The target is a STAS domain-containing protein from Dokdonia.

Target sequence: MALQILECNGTFYITGKINSRTSNSFLTHFTHVLRKHEDEALTINIDKVSEIDRTGVETFKKLHTTATENQKEFSITGYGCKDIYYEFSYHKAA

Starting nanobody, numbered sequentially along its chain: DVQLQESGGGLVQAGGSLRLSCAASGSLRDFGVLGWWRQAPGKEREFVARIFKTGHTTLADSVKGRFTISIDSAENTLALQMNRLKPEDTAVYYCFANHLFRYWGQGTQVTVSS

Modelled complex:
Amino acid sequence: MALQILECNGTFYITGKINSRTSNSFLTHFTHVLRKHEDEALTINIDKVSEIDRTGVETFKKLHTTATENQKEFSITGYGCKDIYYEFSYHKAA
Amino acid sequence: DVQLQESGGGLVQAGGSLRLSCAASGSLRDFGVLGWWRQAPGKEREFVARIFKTGHTTLADSVKGRFTISIDSAENTLALQMNRLKPEDTAVYYCFANHLFRYWGQGTQVTVSS
């Protein structure tokens, strides 16, 4: 499934899957946006994302680090985003 | 779960000063960005100031030179020093903190009388 990105009112809306197959494209795109974007904040909405796995969560973490290094705020919004983050952040073994 | 609580609001005459504080249930060092937004009656919420974990700060044009944002690591609080207050600064001031997600306080009222 292709990854689609739509910008509306300063928020980027993602449709599709964020996993090992799409994470490189996702990371490349938003790293570029962070470097070119004049606003000091970037918000990504995941309401229409059908799958996020561990690779996807690690990509969000990389983007947050990159944003902080470039003095920009990076935020994720949308249904279930905190639950997904906690699920993959607290499972180190097994 | 992060809880934020603002304090320091109140009534002040134009030209006066106030210092707002924001306390968190967890360490403020865990957040990449902290800051303040405000909302006046009948208006949209607007950005006031932010401070990054790196120490870099950004202020809205309307408050530059009058407001200063800082972190008190010893008290684990975020502060907003507001000087030379104007009636147009009257609003509810909201603290926010960000680590992948934005967390908001409940707000504190600032009223500047002419």

All structures and outcomes here are computed predictions, with no measured affinities behind them.

Problem: What does the mutation H56->F, in the binder's CDR2, do?

Solution: Predicted binding stays about the same, and the starting design remains the baseline. Phenylalanine keeps histidine's packing against target Q71 but loses its hydrogen bond, which suggests that the bond contributes little.

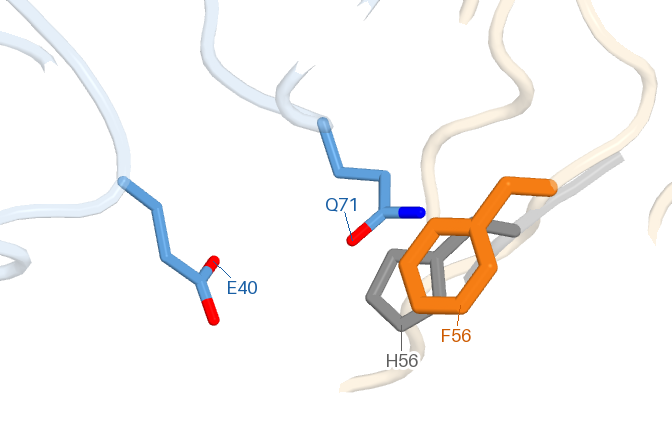
H56->F with target E40 and Q71 (old side chain gray, new one orange, target residues blue). Throughout, dashed lines are the polar contacts of just the one model drawn; only those that persist from model to model count as bonds in the text.

Problem: How do H56->Y, F96->Y and F101->G fare together?

Solution: They rank far worse and are discarded. No reliable pose emerges. Glycine strips CDR3 of a ring that lies against target I76, C81, K82 and Y85, a plausible cause, though this step cannot separate the three mutations.

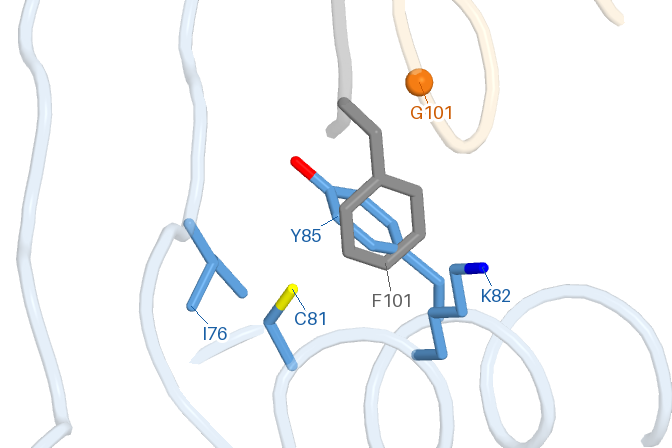
F101->G with target I76, C81, K82 and Y85.

Problem: What follows from L100->K in CDR3?

Solution: The modelled interaction gets much weaker, so leucine stays. It nestles among target F60, H64, F74, I76 and Y85, with a backbone hydrogen bond to I76. The lysine variant cannot be placed confidently, probably because burying a charge in this largely hydrophobic patch is costly.

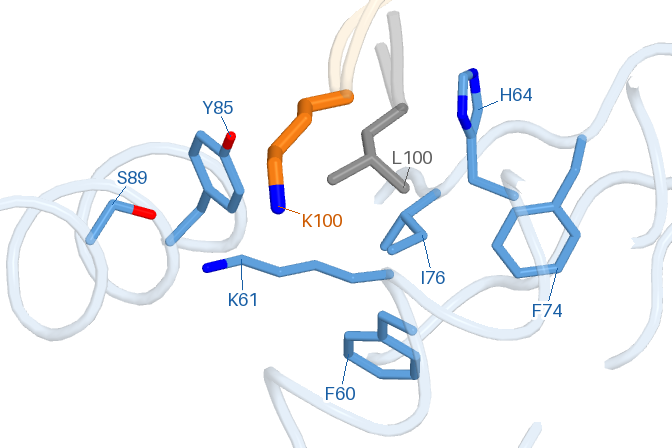
L100->K laid onto the baseline pose, with target F60, H64, F74 and I76.

Problem: How does F101->L compare with the baseline?

Solution: It ranks about level and is not adopted. Leucine retains target I76 and Y85, trading C81 and K82 for F88. Elsewhere, binder D1 and D30 reach target Y90 while some packing disappears. An aromatic ring seems unnecessary at 101.

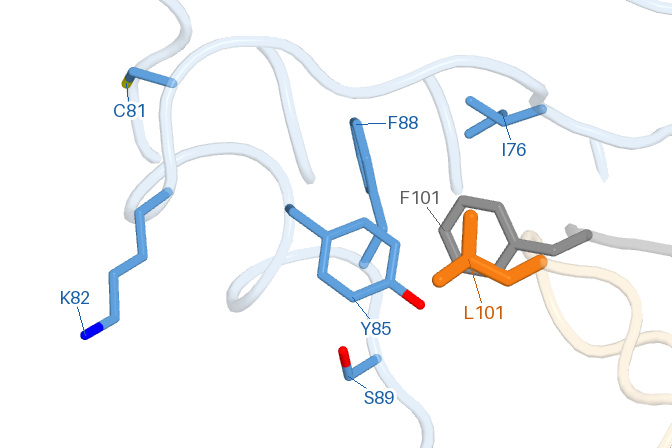
F101->L with target I76, C81, K82, Y85 and F88.

Problem: And F101->T?

Solution: This variant is expected to be a weaker binder and is dropped. Its pose is uncertain, but threonine is probably too small and polar to cover target I76 and Y85 as phenylalanine and leucine do.

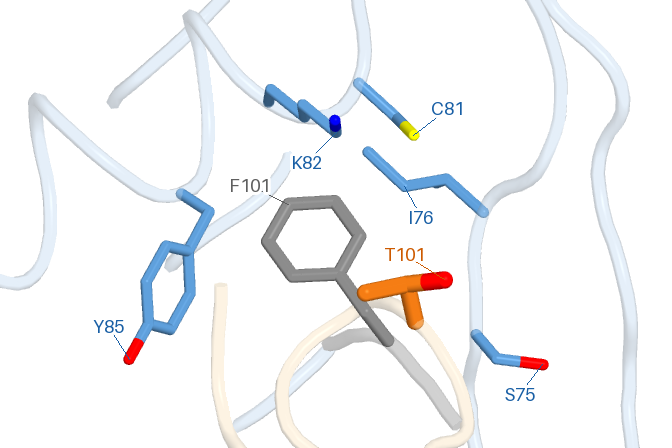
F101->T with target I76, C81, K82 and Y85.

Problem: What happens with V33->Y in CDR1?

Solution: The calculation disfavors it, so valine remains. Valine rests against target E73, whereas the tyrosine variant finds no dependable pose. There may be too little room for a ring.

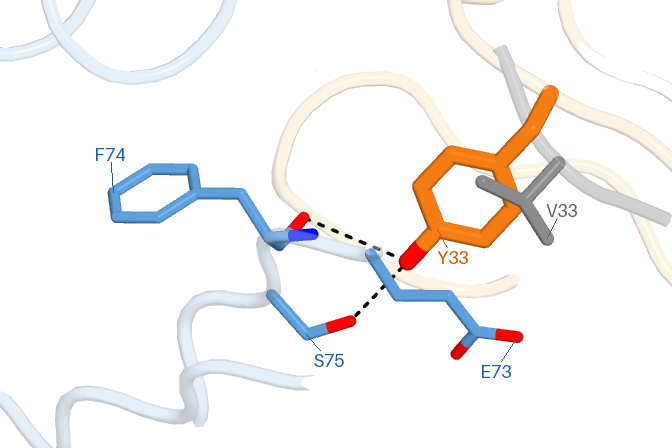
V33->Y with target E73, F74 and S75.

Problem: What is the effect of N98->L in CDR3?

Solution: It is predicted to improve binding and becomes the baseline. Asparagine touches target E73, while leucine also reaches H64 and S75, and binder R50 gains packing and a salt bridge with E73. A nonpolar side chain may fit this surface more snugly while sparing the cost of burying an amide.

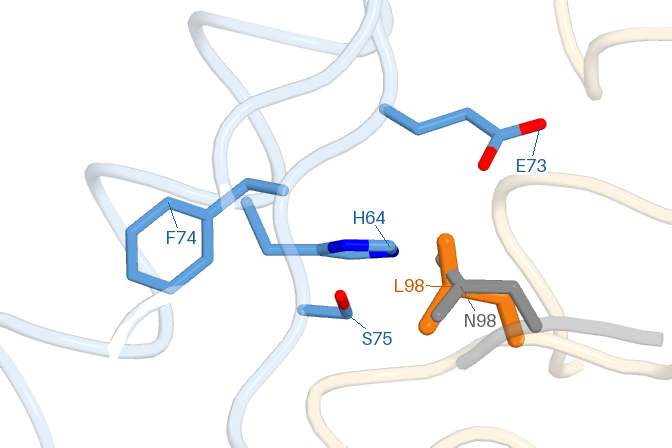
N98->L with target H64, E73, F74 and S75.

Problem: What comes of combining G32->N, V33->I and H56->W?

Solution: The design ranks far worse and is set aside. In the baseline, G32 grazes target H64 and T68, V33 meets E73, and H56 meets Q71. All three replacements add bulk, so crowding is possible, but without a trustworthy pose the cause stays open.

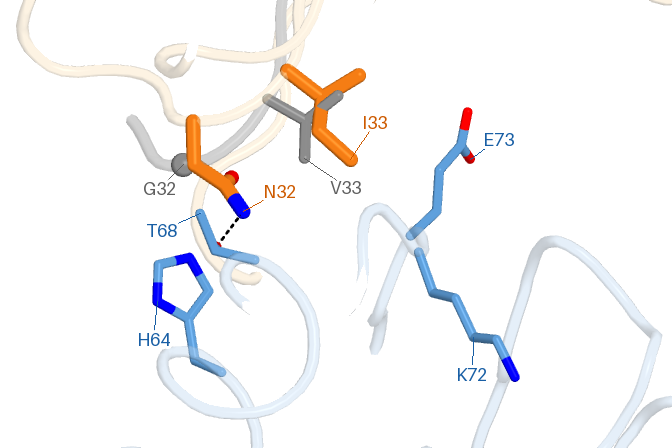
G32->N and V33->I with target H64, T68, K72 and E73.

Problem: How does the binder respond to T58->I, F101->Y and R102->I?

Solution: The modelled interaction becomes much weaker, with no convincing pose, and the baseline stands. Previously, T58 brushes target E40, F101 touches I76, and R102 forms a salt bridge with E73. Losing that charge pair may matter, although this step does not isolate it.

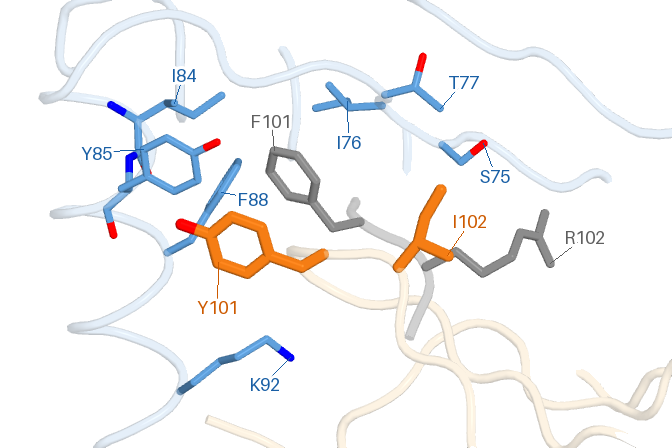
F101->Y and R102->I laid onto the baseline pose, with target I76, Y85 and F88.

Problem: What does F52->D do in CDR2?

Solution: It is predicted to impair binding severely and is rejected. Phenylalanine lies across target T68, Q71 and K72. With aspartate the pose is unresolved, plausibly because that broad contact disappears and a negative charge arrives near target E73.

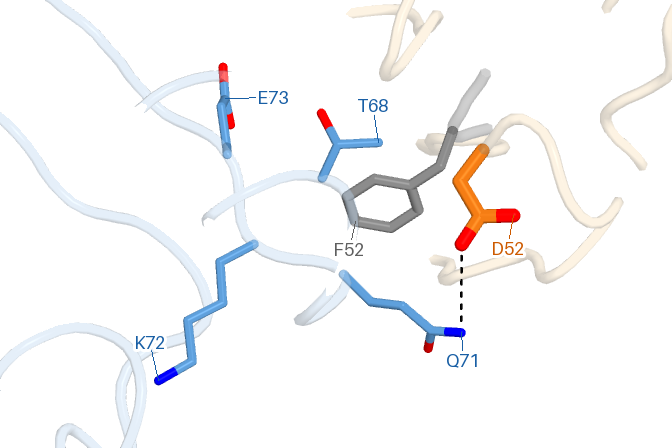
F52->D with target T68, Q71, K72 and E73.

Problem: How does G32->T fare?

Solution: It is strongly disfavored by the calculation, so glycine stays. Where glycine only skims target H64, threonine presses against it and forms a hydrogen bond. However, the pose shifts, separating binder F52 from target T68, L98 from H64, and L100 from F60. Those losses apparently outweigh the new bond.

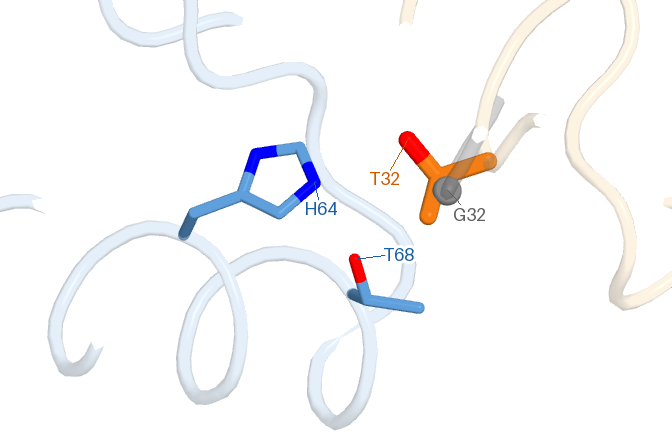
G32->T with target H64 and T68.

Problem: What happens with L100->Y?

Solution: The modelled interaction gets stronger, and the mutation joins L98 in the baseline. Tyrosine keeps target F74, I76 and the backbone hydrogen bond, exchanging F60 and K61 for H64 and F88. The pose shifts: binder D30 and F31 engage target Y90, while F52 leaves T68 and L98 leaves H64. A large uncharged ring seems to suit this hydrophobic patch, though the new CDR1 contacts may also contribute.

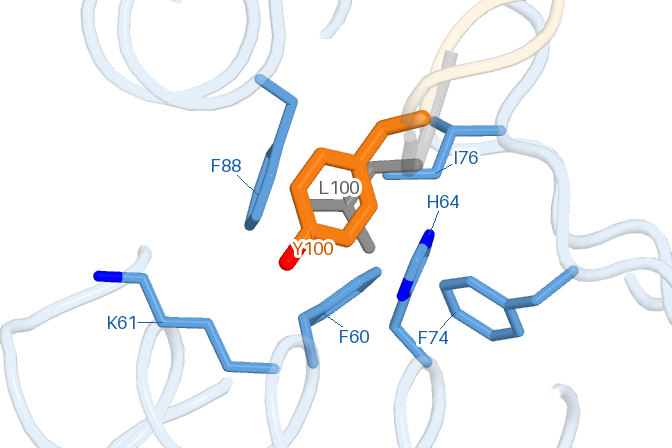
L100->Y with target F60, K61, H64, F74, I76 and F88.

Problem: What is the effect of V33->F?

Solution: The variant is expected to be a much weaker binder and is discarded. Phenylalanine extends beyond target E73 to Q71 and K72, but binder F52 loses K72 and H56 loses its hydrogen bond to Q71. The ring appears to compete with its neighbors for space, consistent with the tyrosine result here.

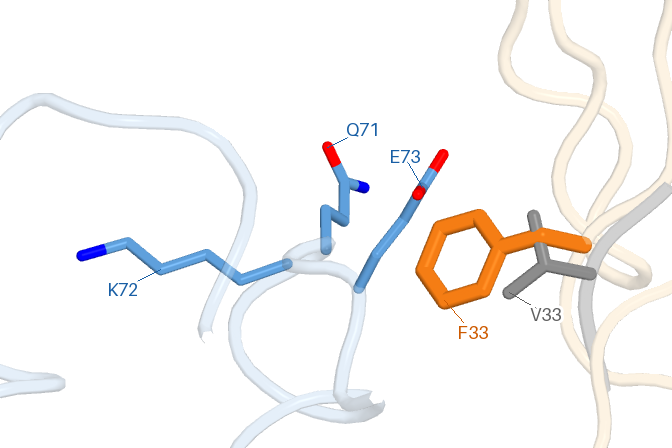
V33->F with target Q71, K72 and E73.

Problem: How do G26->Y, S27->I and F101->N perform together?

Solution: They rank far worse, leaving the baseline unchanged, and yield no credible pose. Binder G26 and S27 scarcely reach target Y90, whereas F101 covers I76, Y85, F88 and S89. Polar asparagine is the likeliest cause, given threonine's result at 101, but the CDR1 mutations could share the blame.

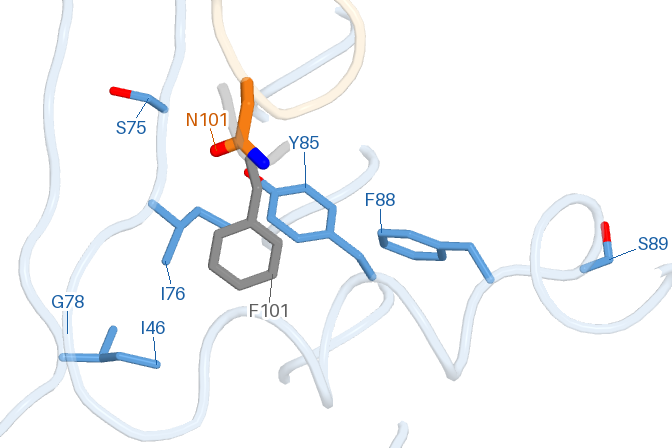
F101->N with target I76, Y85, F88 and S89.

Problem: What results from G32->S, H56->F and F101->I?

Solution: The combination is favored by the calculation and becomes the baseline. S32 adds a hydrogen bond to target H64, as does binder H99. F56 keeps contact with target Q71 without the hydrogen bond, and I101 retains I76, Y85 and F88 while releasing S89. Serine may fit where branched threonine disturbs the pose, but no single mutation can take the credit.

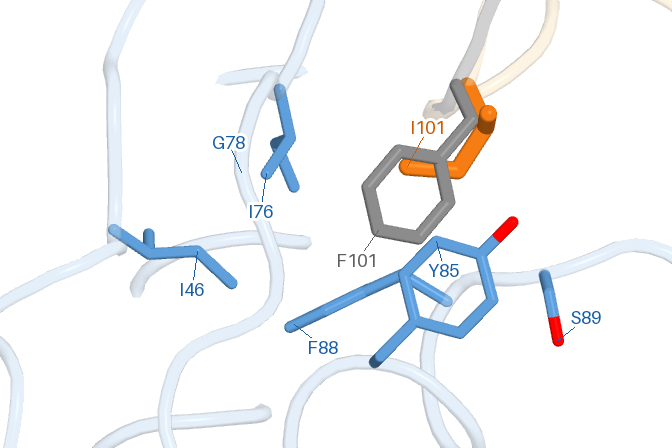
F101->I with target I76, Y85, F88 and S89.

Problem: What do R50->H, T58->Y and Y100->F do together?

Solution: They are predicted to impair binding greatly and are not kept. The pose becomes uncertain. Histidine is unlikely to replace R50's salt bridges with target E40 and E73, tyrosine adds bulk where T58 just brushes E40, and phenylalanine removes the hydroxyl at 100. The lost charge is a reasonable suspect, though it is not tested alone.

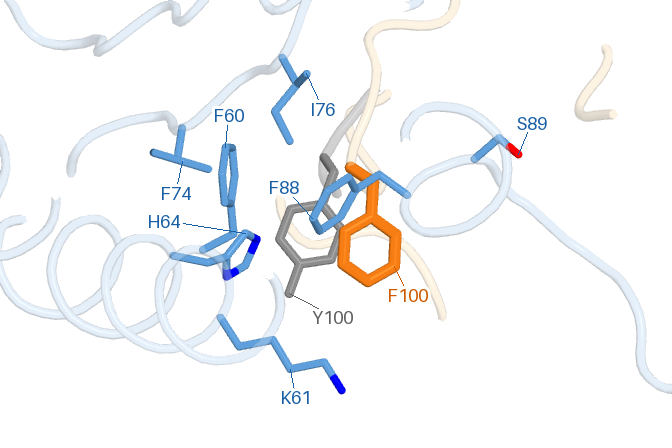
Y100->F laid onto the baseline pose, with target K61, H64, F74, I76 and F88.

The best design carries G32->S, H56->F, N98->L, L100->Y and F101->I, and ranks far better than the start: DVQLQESGGGLVQAGGSLRLSCAASGSLRDFSVLGWWRQAPGKEREFVARIFKTGFTTLADSVKGRFTISIDSAENTLALQMNRLKPEDTAVYYCFALHYIRYWGQGTQVTVSS

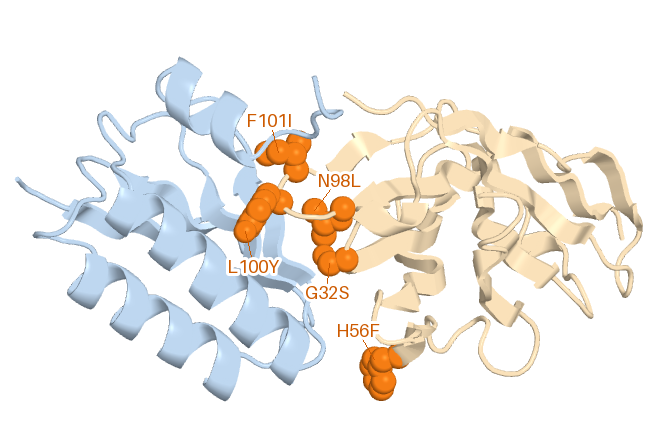
The final complex, with the target pale blue, the binder pale orange and the mutated side chains as orange spheres.

Against this target, the predictions favor a largely hydrophobic stretch of CDR3. Leucine at 98 lies against target E73 and S75. Tyrosine at 100 sits among K61, H64, F74, I76 and F88, its backbone bonded to I76. At 101, phenylalanine, leucine or isoleucine can cover I76 and Y85.

Around that core, the favored design keeps binder R50 and R102 paired with target E73, R50 also with E40, and F52 against Q71 and K72. Binder S32 and H99 hydrogen-bond to target H64, while D30, F31 and Y103 gather around target Y90. Position 56 accepts histidine or phenylalanine.

The predictions argue against lysine at 100, aspartate at 52, small polar residues at 101, rings at 33 and threonine at 32. A new contact is best judged alongside the existing ones it displaces.